# Side chains at the interface of a minibinder and an Ancylostoma L-fucosyltransferase

Target, an L-fucosyltransferase from Ancylostoma (possibly a single domain): MHHTKNKIMDFDLYRTHSNLMCIHIRKTDFDERNISTDMISTVEAANTIALQTGLSQFMIFGDDQEFMENMAQAIIENGNWDKDVVFVSKFEEYIDLYISSKLCKAFLISAVTSTFGWWLAFFAPGQDAIYYMPDTRPHADKRPSEELFLKTWRRYDG

Starting binder, 66 residues: DDDDDDLKKKLKRKLKLFLYFKANGLSEKEYKKLREEIKKLFREVIENGDEKILKDVIRFIRKVSR

The two are predicted to dock like this:
Amino acid sequence: MHHTKNKIMDFDLYRTHSNLMCIHIRKTDFDERNISTDMISTVEAANTIALQTGLSQFMIFGDDQEFMENMAQAIIENGNWDKDVVFVSKFEEYIDLYISSKLCKAFLISAVTSTFGWWLAFFAPGQDAIYYMPDTRPHADKRPSEELFLKTWRRYDG
Amino acid sequence: DDDDDDLKKKLKRKLKLFLYFKANGLSEKEYKKLREEIKKLFREVIENGDEKILKDVIRFIRKVSR
């Protein structure tokens, strides 16, 4: 209610009215199952998609603050961006969904077994630029088939 | 209050409807319409709901995605 509005105003939608290349990462318990986000390939994919879609600002969502901050730095370096254009979320999940629904003109799902990443992408306005990264690593629970993703969503192979 | 609970219930029904149609086939036109309706309801719930309602919505979203 009022707290949610204050959090949104603190994010300052006017400063982030630009179209965002959004990324969701998953680390924590996914590391143990070898299904977590891969830093190098995700940074390369995010920068490639941003260039292809004409986007110059980024938003990273996820469950590991240190990993996300490291990814932000890697995006900056890999794409030669200003540091002011890569944002890392510290918000609660419902704020993340709201932000995605307003600003994400492209979206990269970096850990395909994360249901929350799927919903972030669902809410994004950039439905013509939703990408998911297939995971070819050996692991016990490769959950999603191609049928899980919406028909317009695209597999990112590299 | 009762209006906030109604919004939550409407959102939950739309999410269930979407997932049902996704499982049974969903045209691009139907997908776009349902997504916009869900997005609008979600924004209304976020703007009007208290933290308990918002966390219940997130728990519901994760539950129905299994």

The site was largely helical and rich in aromatic side chains. Binder helix 1 lay against target Trp118, Trp119 and Phe122. Helix 2 ran across target Phe122, Phe123 and Tyr98, while helix 3 met target Glu93, Tyr94 and Trp119. All structures and binding effects here were computed, and only experiments could confirm them.

Each mutant was compared with the baseline, the best design up to that point.

## Helix 2 and its neighbors across the aromatic surface

The first mutant was K39R/I46V. Binder Lys39 had rested against target Ser101 and Phe123, and Ile46 against target Thr4, Tyr94 and Tyr98. Predicted affinity rose, and the mutant became the baseline. Arg39 hydrogen-bonded to the target backbone at Ser101 and Phe123, while Val46 kept Tyr98. Arginine's broad guanidinium group suits backbone carbonyls and may explain the gain, although neither change was tested alone.

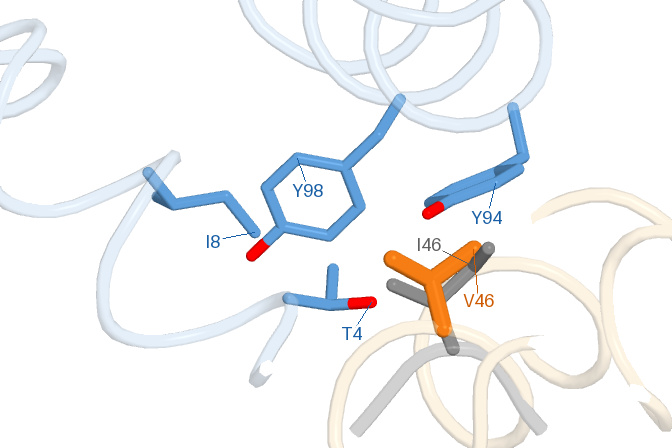
I46V near target Thr4, Ile8, Tyr94 and Tyr98, with the old side chain gray, the new one orange and target residues blue. Throughout, dashed lines are the polar contacts of just the one model drawn; the text follows the consensus of the predictions, so the two can differ.

In F18I/I38Q, both original residues had touched target Phe122, and Ile38 also met Phe123. The mutant came out far behind in the prediction, with no reliable binding arrangement. Glutamine may have been poorly suited to these rings, which offer its amide little hydrogen bonding.

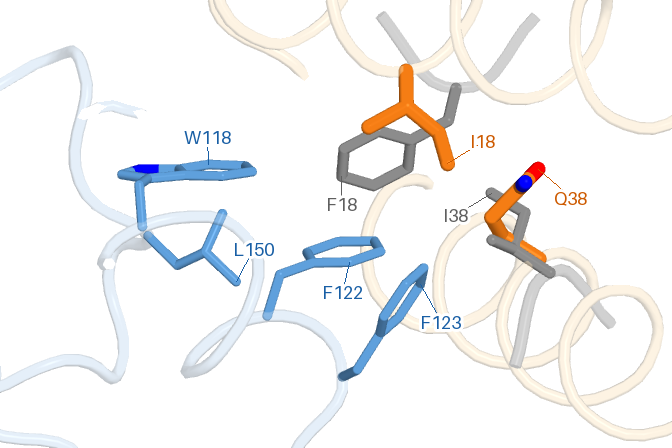
F18I/I38Q with target Trp118, Phe122, Phe123 and Leu150.

F42M/E47D altered binder Phe42, which lay among target Leu97, Tyr98 and Phe123, and Glu47, which hydrogen-bonded to Tyr98. Predicted affinity fell. Asp47 formed a salt bridge with target Lys102, but neither new residue held Tyr98, and binder Arg35 lost its backbone hydrogen bonds. The new ion pair apparently could not compensate.

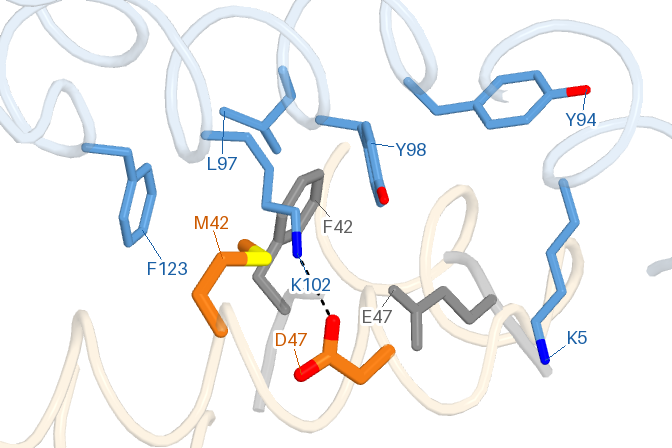
F42M/E47D with target Lys5, Tyr94, Leu97, Tyr98, Lys102 and Phe123.

F18I/R62K revisited binder Phe18, beside target Phe122, along with Arg62, which paired with target Glu93 and touched Phe116. This mutant came out ahead in the prediction and became the baseline. Ile18 retained Phe122, Lys62 kept the salt bridge, and binder Tyr31 regained contact with Phe122. These contacts did not clearly explain the gain, but the tolerance of Ile18 pointed to I38Q as the earlier problem.

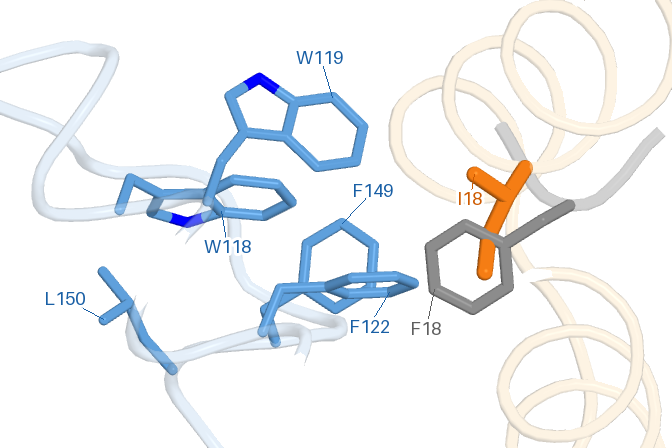
F18I with target Trp118, Trp119, Phe122, Phe149 and Leu150.

## The Glu93–Tyr94 edge and the Phe122 patch

In G49K/V57I/I58V, binder Gly49 had only grazed target His3 and Thr4, Val57 had no steady partner, and Ile58 lay against target Glu93 and Tyr94. Predicted affinity was essentially unchanged, so the baseline stayed. Lys49 formed a salt bridge with target Asp12, and Val58 added target Leu97 and Phe116. However, the binder shifted, and Arg35 and Arg39 each lost backbone hydrogen bonding. Gains and losses seemed to cancel.

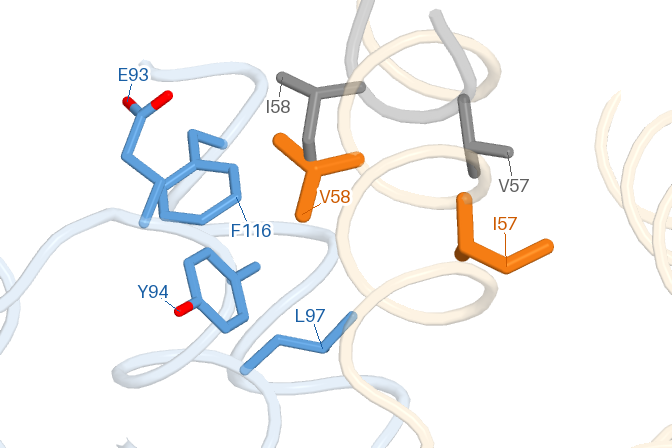
I58V and V57I with target Glu93, Tyr94, Leu97 and Phe116.

Next came R35I/N48F/K62R. Binder Arg35 had hydrogen-bonded to the target backbone at Phe122 and Ala124, Asn48 had no regular contact, and Lys62 paired with target Glu93. Predicted affinity fell sharply, and no dependable complex emerged. Arg62 had been accommodated before, so suspicion rested on the added phenylalanine or on Ile35, whose side chain cannot donate hydrogen bonds.

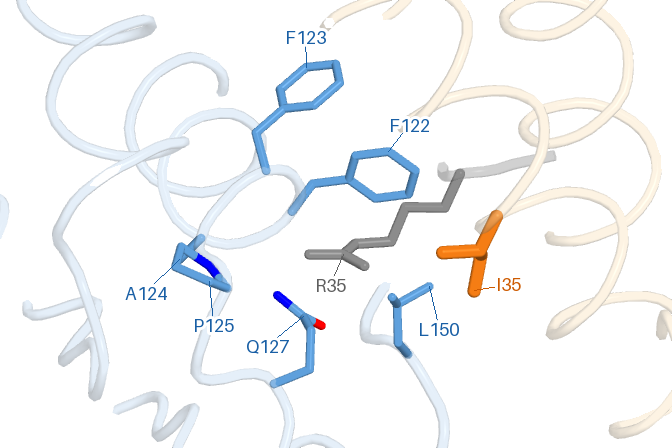
R35I with target Phe122, Phe123, Ala124, Pro125, Gln127 and Leu150.

L26Y/I38R/L54K changed a loop residue without steady target contacts, together with Ile38, against target Phe122 and Phe123, and Leu54, against target Thr4 and Tyr94. The mutant finished far behind in the prediction and could not be placed with confidence. Burying charge is costly, so either Arg38 or Lys54 could have been responsible.

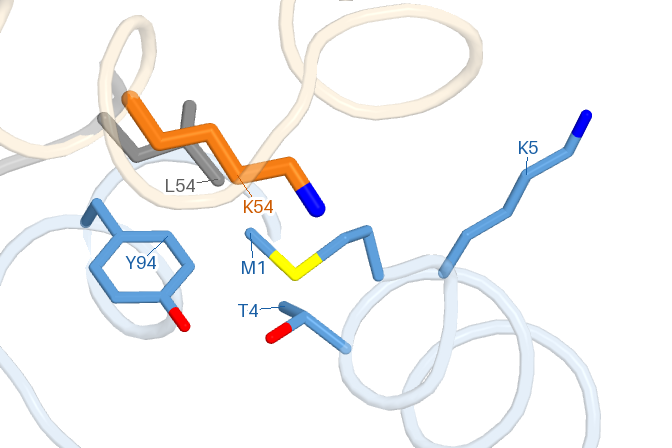
L54K with target Met1, Thr4, Lys5 and Tyr94.

## Helix 1 and the surroundings of Trp118 and Trp119

In K22N/I38A/E51D, binder Lys22 had stretched along target Trp118, Glu146, Leu148 and Phe149. Ile38 covered target Phe122 and Phe123, and Glu51 hydrogen-bonded to target Tyr94. Predicted affinity fell. Asn22 made only a hydrogen bond to the Leu148 backbone, Ala38 scarcely reached the phenylalanines, and Asp51 kept its bond but no longer lay against Tyr94. Shortening these side chains probably sacrificed useful packing.

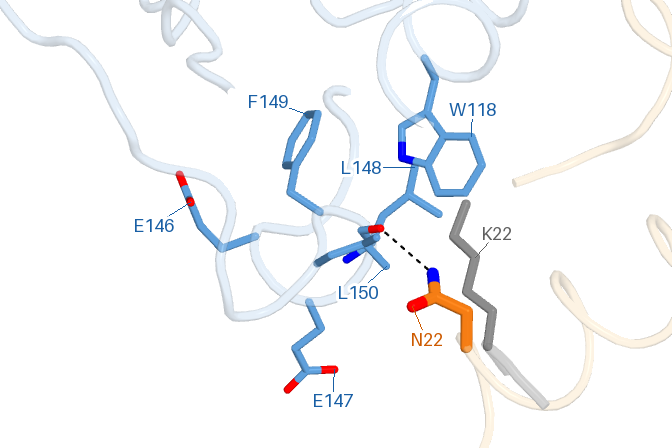
K22N with target Trp118, Glu146, Glu147, Leu148, Phe149 and Leu150.

L19M/F21L/R66Q involved binder Leu19, against target Trp119, Phe21, which brushed target Leu148, and Arg66, which had no steady partner. Predicted affinity rose, and these changes entered the baseline. Met19 stayed on Trp119, and binder Val64 and Ser65 now also nestled against that ring. Neither Leu21 nor Gln66 held the target. Flexible methionine may have let the helices close around the tryptophan, but its contribution was not isolated.

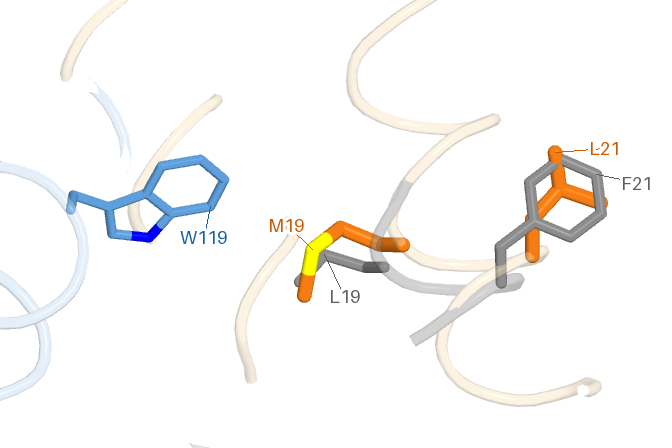
L19M/F21L with target Trp119.

## Packing and backbone bonds across the three helices

In Y31D/R35F/V46L, binder Tyr31 had touched target Leu150, Arg35 had bonded to the backbone at target Phe122 and Ala124, and Val46 had met target Thr4 and Tyr98. The mutant came out far behind in the prediction. Asp31 lost contact, Phe35 lay against Phe122 and Leu150, and Leu46 kept only Tyr98. The binder shifted, and Arg39 traded target Ser101 and Phe123 for Phe122 and Gln127. Nonpolar contact seemed a poor substitute for the Arg35 bonds.

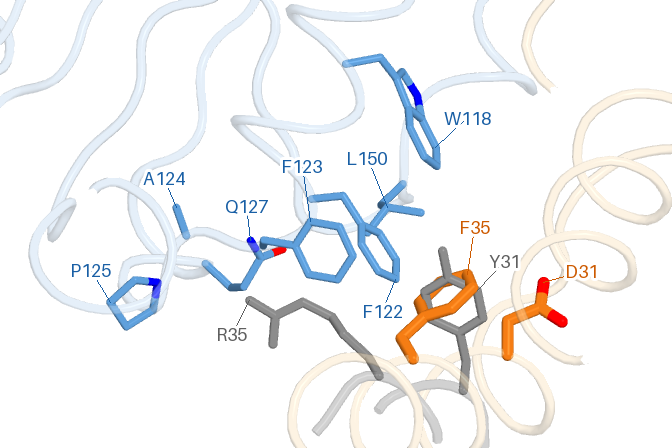
R35F and Y31D with target Trp118, Phe122, Phe123, Ala124, Pro125, Gln127 and Leu150.

F42M/I58V replaced binder Phe42, then among target Tyr94, Leu97, Tyr98 and Phe123, and Ile58, beside target Glu93 and Tyr94. Predicted affinity fell. Met42 missed both tyrosines, and although Val58 reached target Leu97 and Phe116, the binder moved and Arg35 lost its backbone bonds. Both Met42 mutants shared that loss, suggesting that the phenyl ring helped position helix 2.

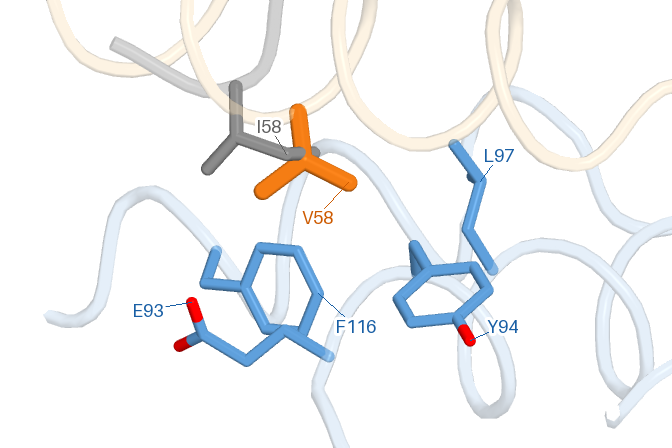
I58V with target Glu93, Tyr94, Leu97 and Phe116.

I38A/I58V trimmed the isoleucines that met target Phe122 and Phe123, and target Glu93 and Tyr94, respectively. The fall in predicted affinity was large. Ala38 kept only Phe122, Val58 retained its partners, and binder Phe42 and Arg43 lost some packing. Since Val58 had appeared in a neutral mutant, Ala38 was the likelier cause, although the changes may have compounded each other.

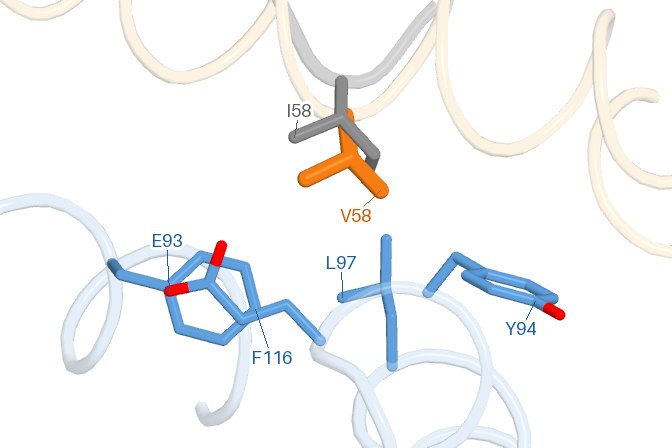
I58V beside target Glu93, Tyr94, Leu97 and Phe116.

In L15M/I61V, both original residues had leaned on target Trp119. The mutant came out behind in the prediction. Both replacements still touched Trp119, and the Val61 backbone gained a hydrogen bond to it, so the contacts offered no clear explanation.

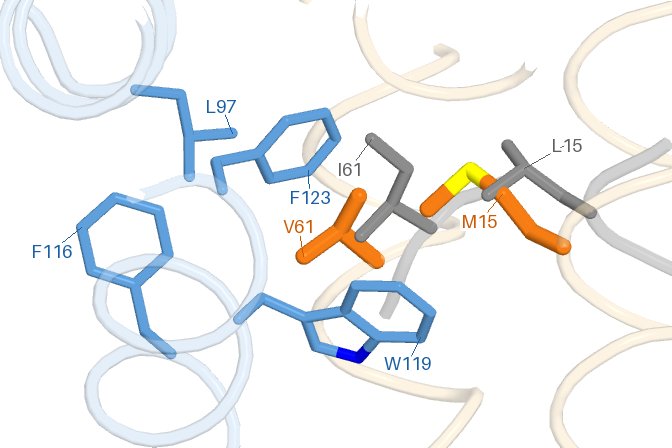
I61V and L15M with target Leu97, Phe116, Trp119 and Phe123.

F42I/L54I changed binder Phe42, with its contacts to target Tyr94, Leu97, Tyr98 and Phe123, and Leu54, beside target Thr4 and Tyr94. Predicted affinity fell steeply, leaving no trustworthy model of the complex. Isoleucine is nonpolar but branches close to the backbone, so shape was probably the difficulty at one or both positions.

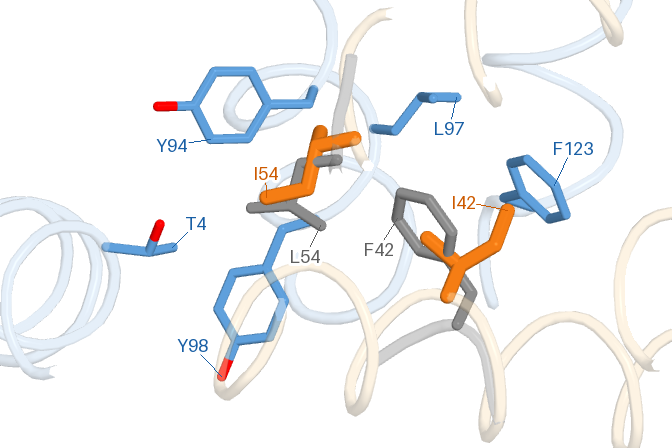
F42I/L54I with target Thr4, Tyr94, Leu97, Tyr98 and Phe123.

## The target backbone around Phe123

Y31I/R35A removed the binder tyrosine beside target Leu150 and the arginine bonded to target Phe122 and Ala124. This mutant came out behind in the prediction. Ile31 only skimmed Leu150, Ala35 touched Phe122, and Arg39 again switched to target Phe122 and Gln127. The repeated switch suggested that Arg39 was moving into space vacated by Arg35 at the expense of its own bonds.

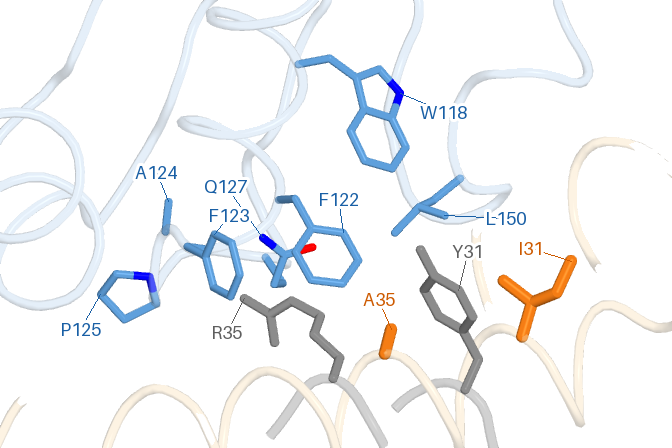
R35A and Y31I with target Trp118, Phe122, Phe123, Ala124, Pro125, Gln127 and Leu150.

In R39L/E51D, binder Arg39 had bonded to the target backbone at Ser101 and Phe123, while Glu51 bonded to target Tyr94 near the like-charged Glu92. Predicted affinity fell. Leu39 lay against target Phe122 and Phe123 without side-chain hydrogen bonds, and Asp51 remained near Glu92. Binder Arg35 and Arg43 picked up the vacated backbone sites, apparently without making up for the loss of Arg39 or of Glu51's packing against Tyr94.

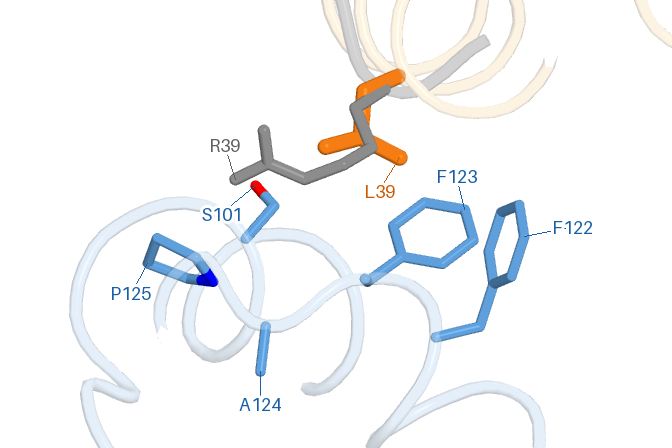
R39L with target Ser101, Phe122, Phe123, Ala124 and Pro125.

## What the target favors

The best design carried F18I/L19M/F21L/K39R/I46V/R62K/R66Q. It came out far ahead of the starting binder in the prediction, with a confidently modelled interface.

Its sequence: DDDDDDLKKKLKRKLKLIMYLKANGLSEKEYKKLREEIRKLFREVVENGDEKILKDVIRFIKKVSQ

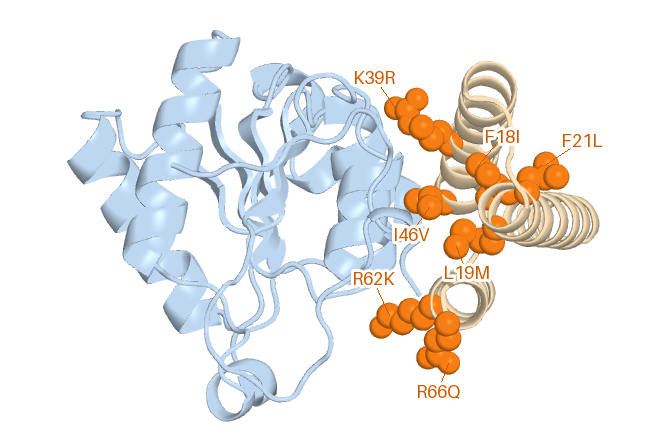
The final complex, with the target pale blue, the binder pale orange and side chains that differ from the start as orange spheres.

The predictions favored nonpolar side chains fitted to the target's aromatic surface: binder Phe42 among target Tyr94, Leu97, Tyr98 and Phe123, Ile38 against Phe122 and Phe123, and Leu54 and Ile58 along Tyr94. Binder Leu15, Met19 and Ile61 surrounded target Trp119, and isoleucine sufficed at position 18.

At the rim, the predictions favored long polar side chains. Binder Arg35 and Arg39 bonded to the target backbone at Ser101 and from Phe122 to Ala124, Lys22 lay along target Trp118, Glu47 and Glu51 met target Tyr98 and Tyr94, and Lys62 paired with target Glu93.

Because changes were always combined, these assignments remain inferences. The predictions argued most consistently against small, polar or charged residues at position 38, losing the ring at 42, and putting a nonpolar residue in place of Arg35.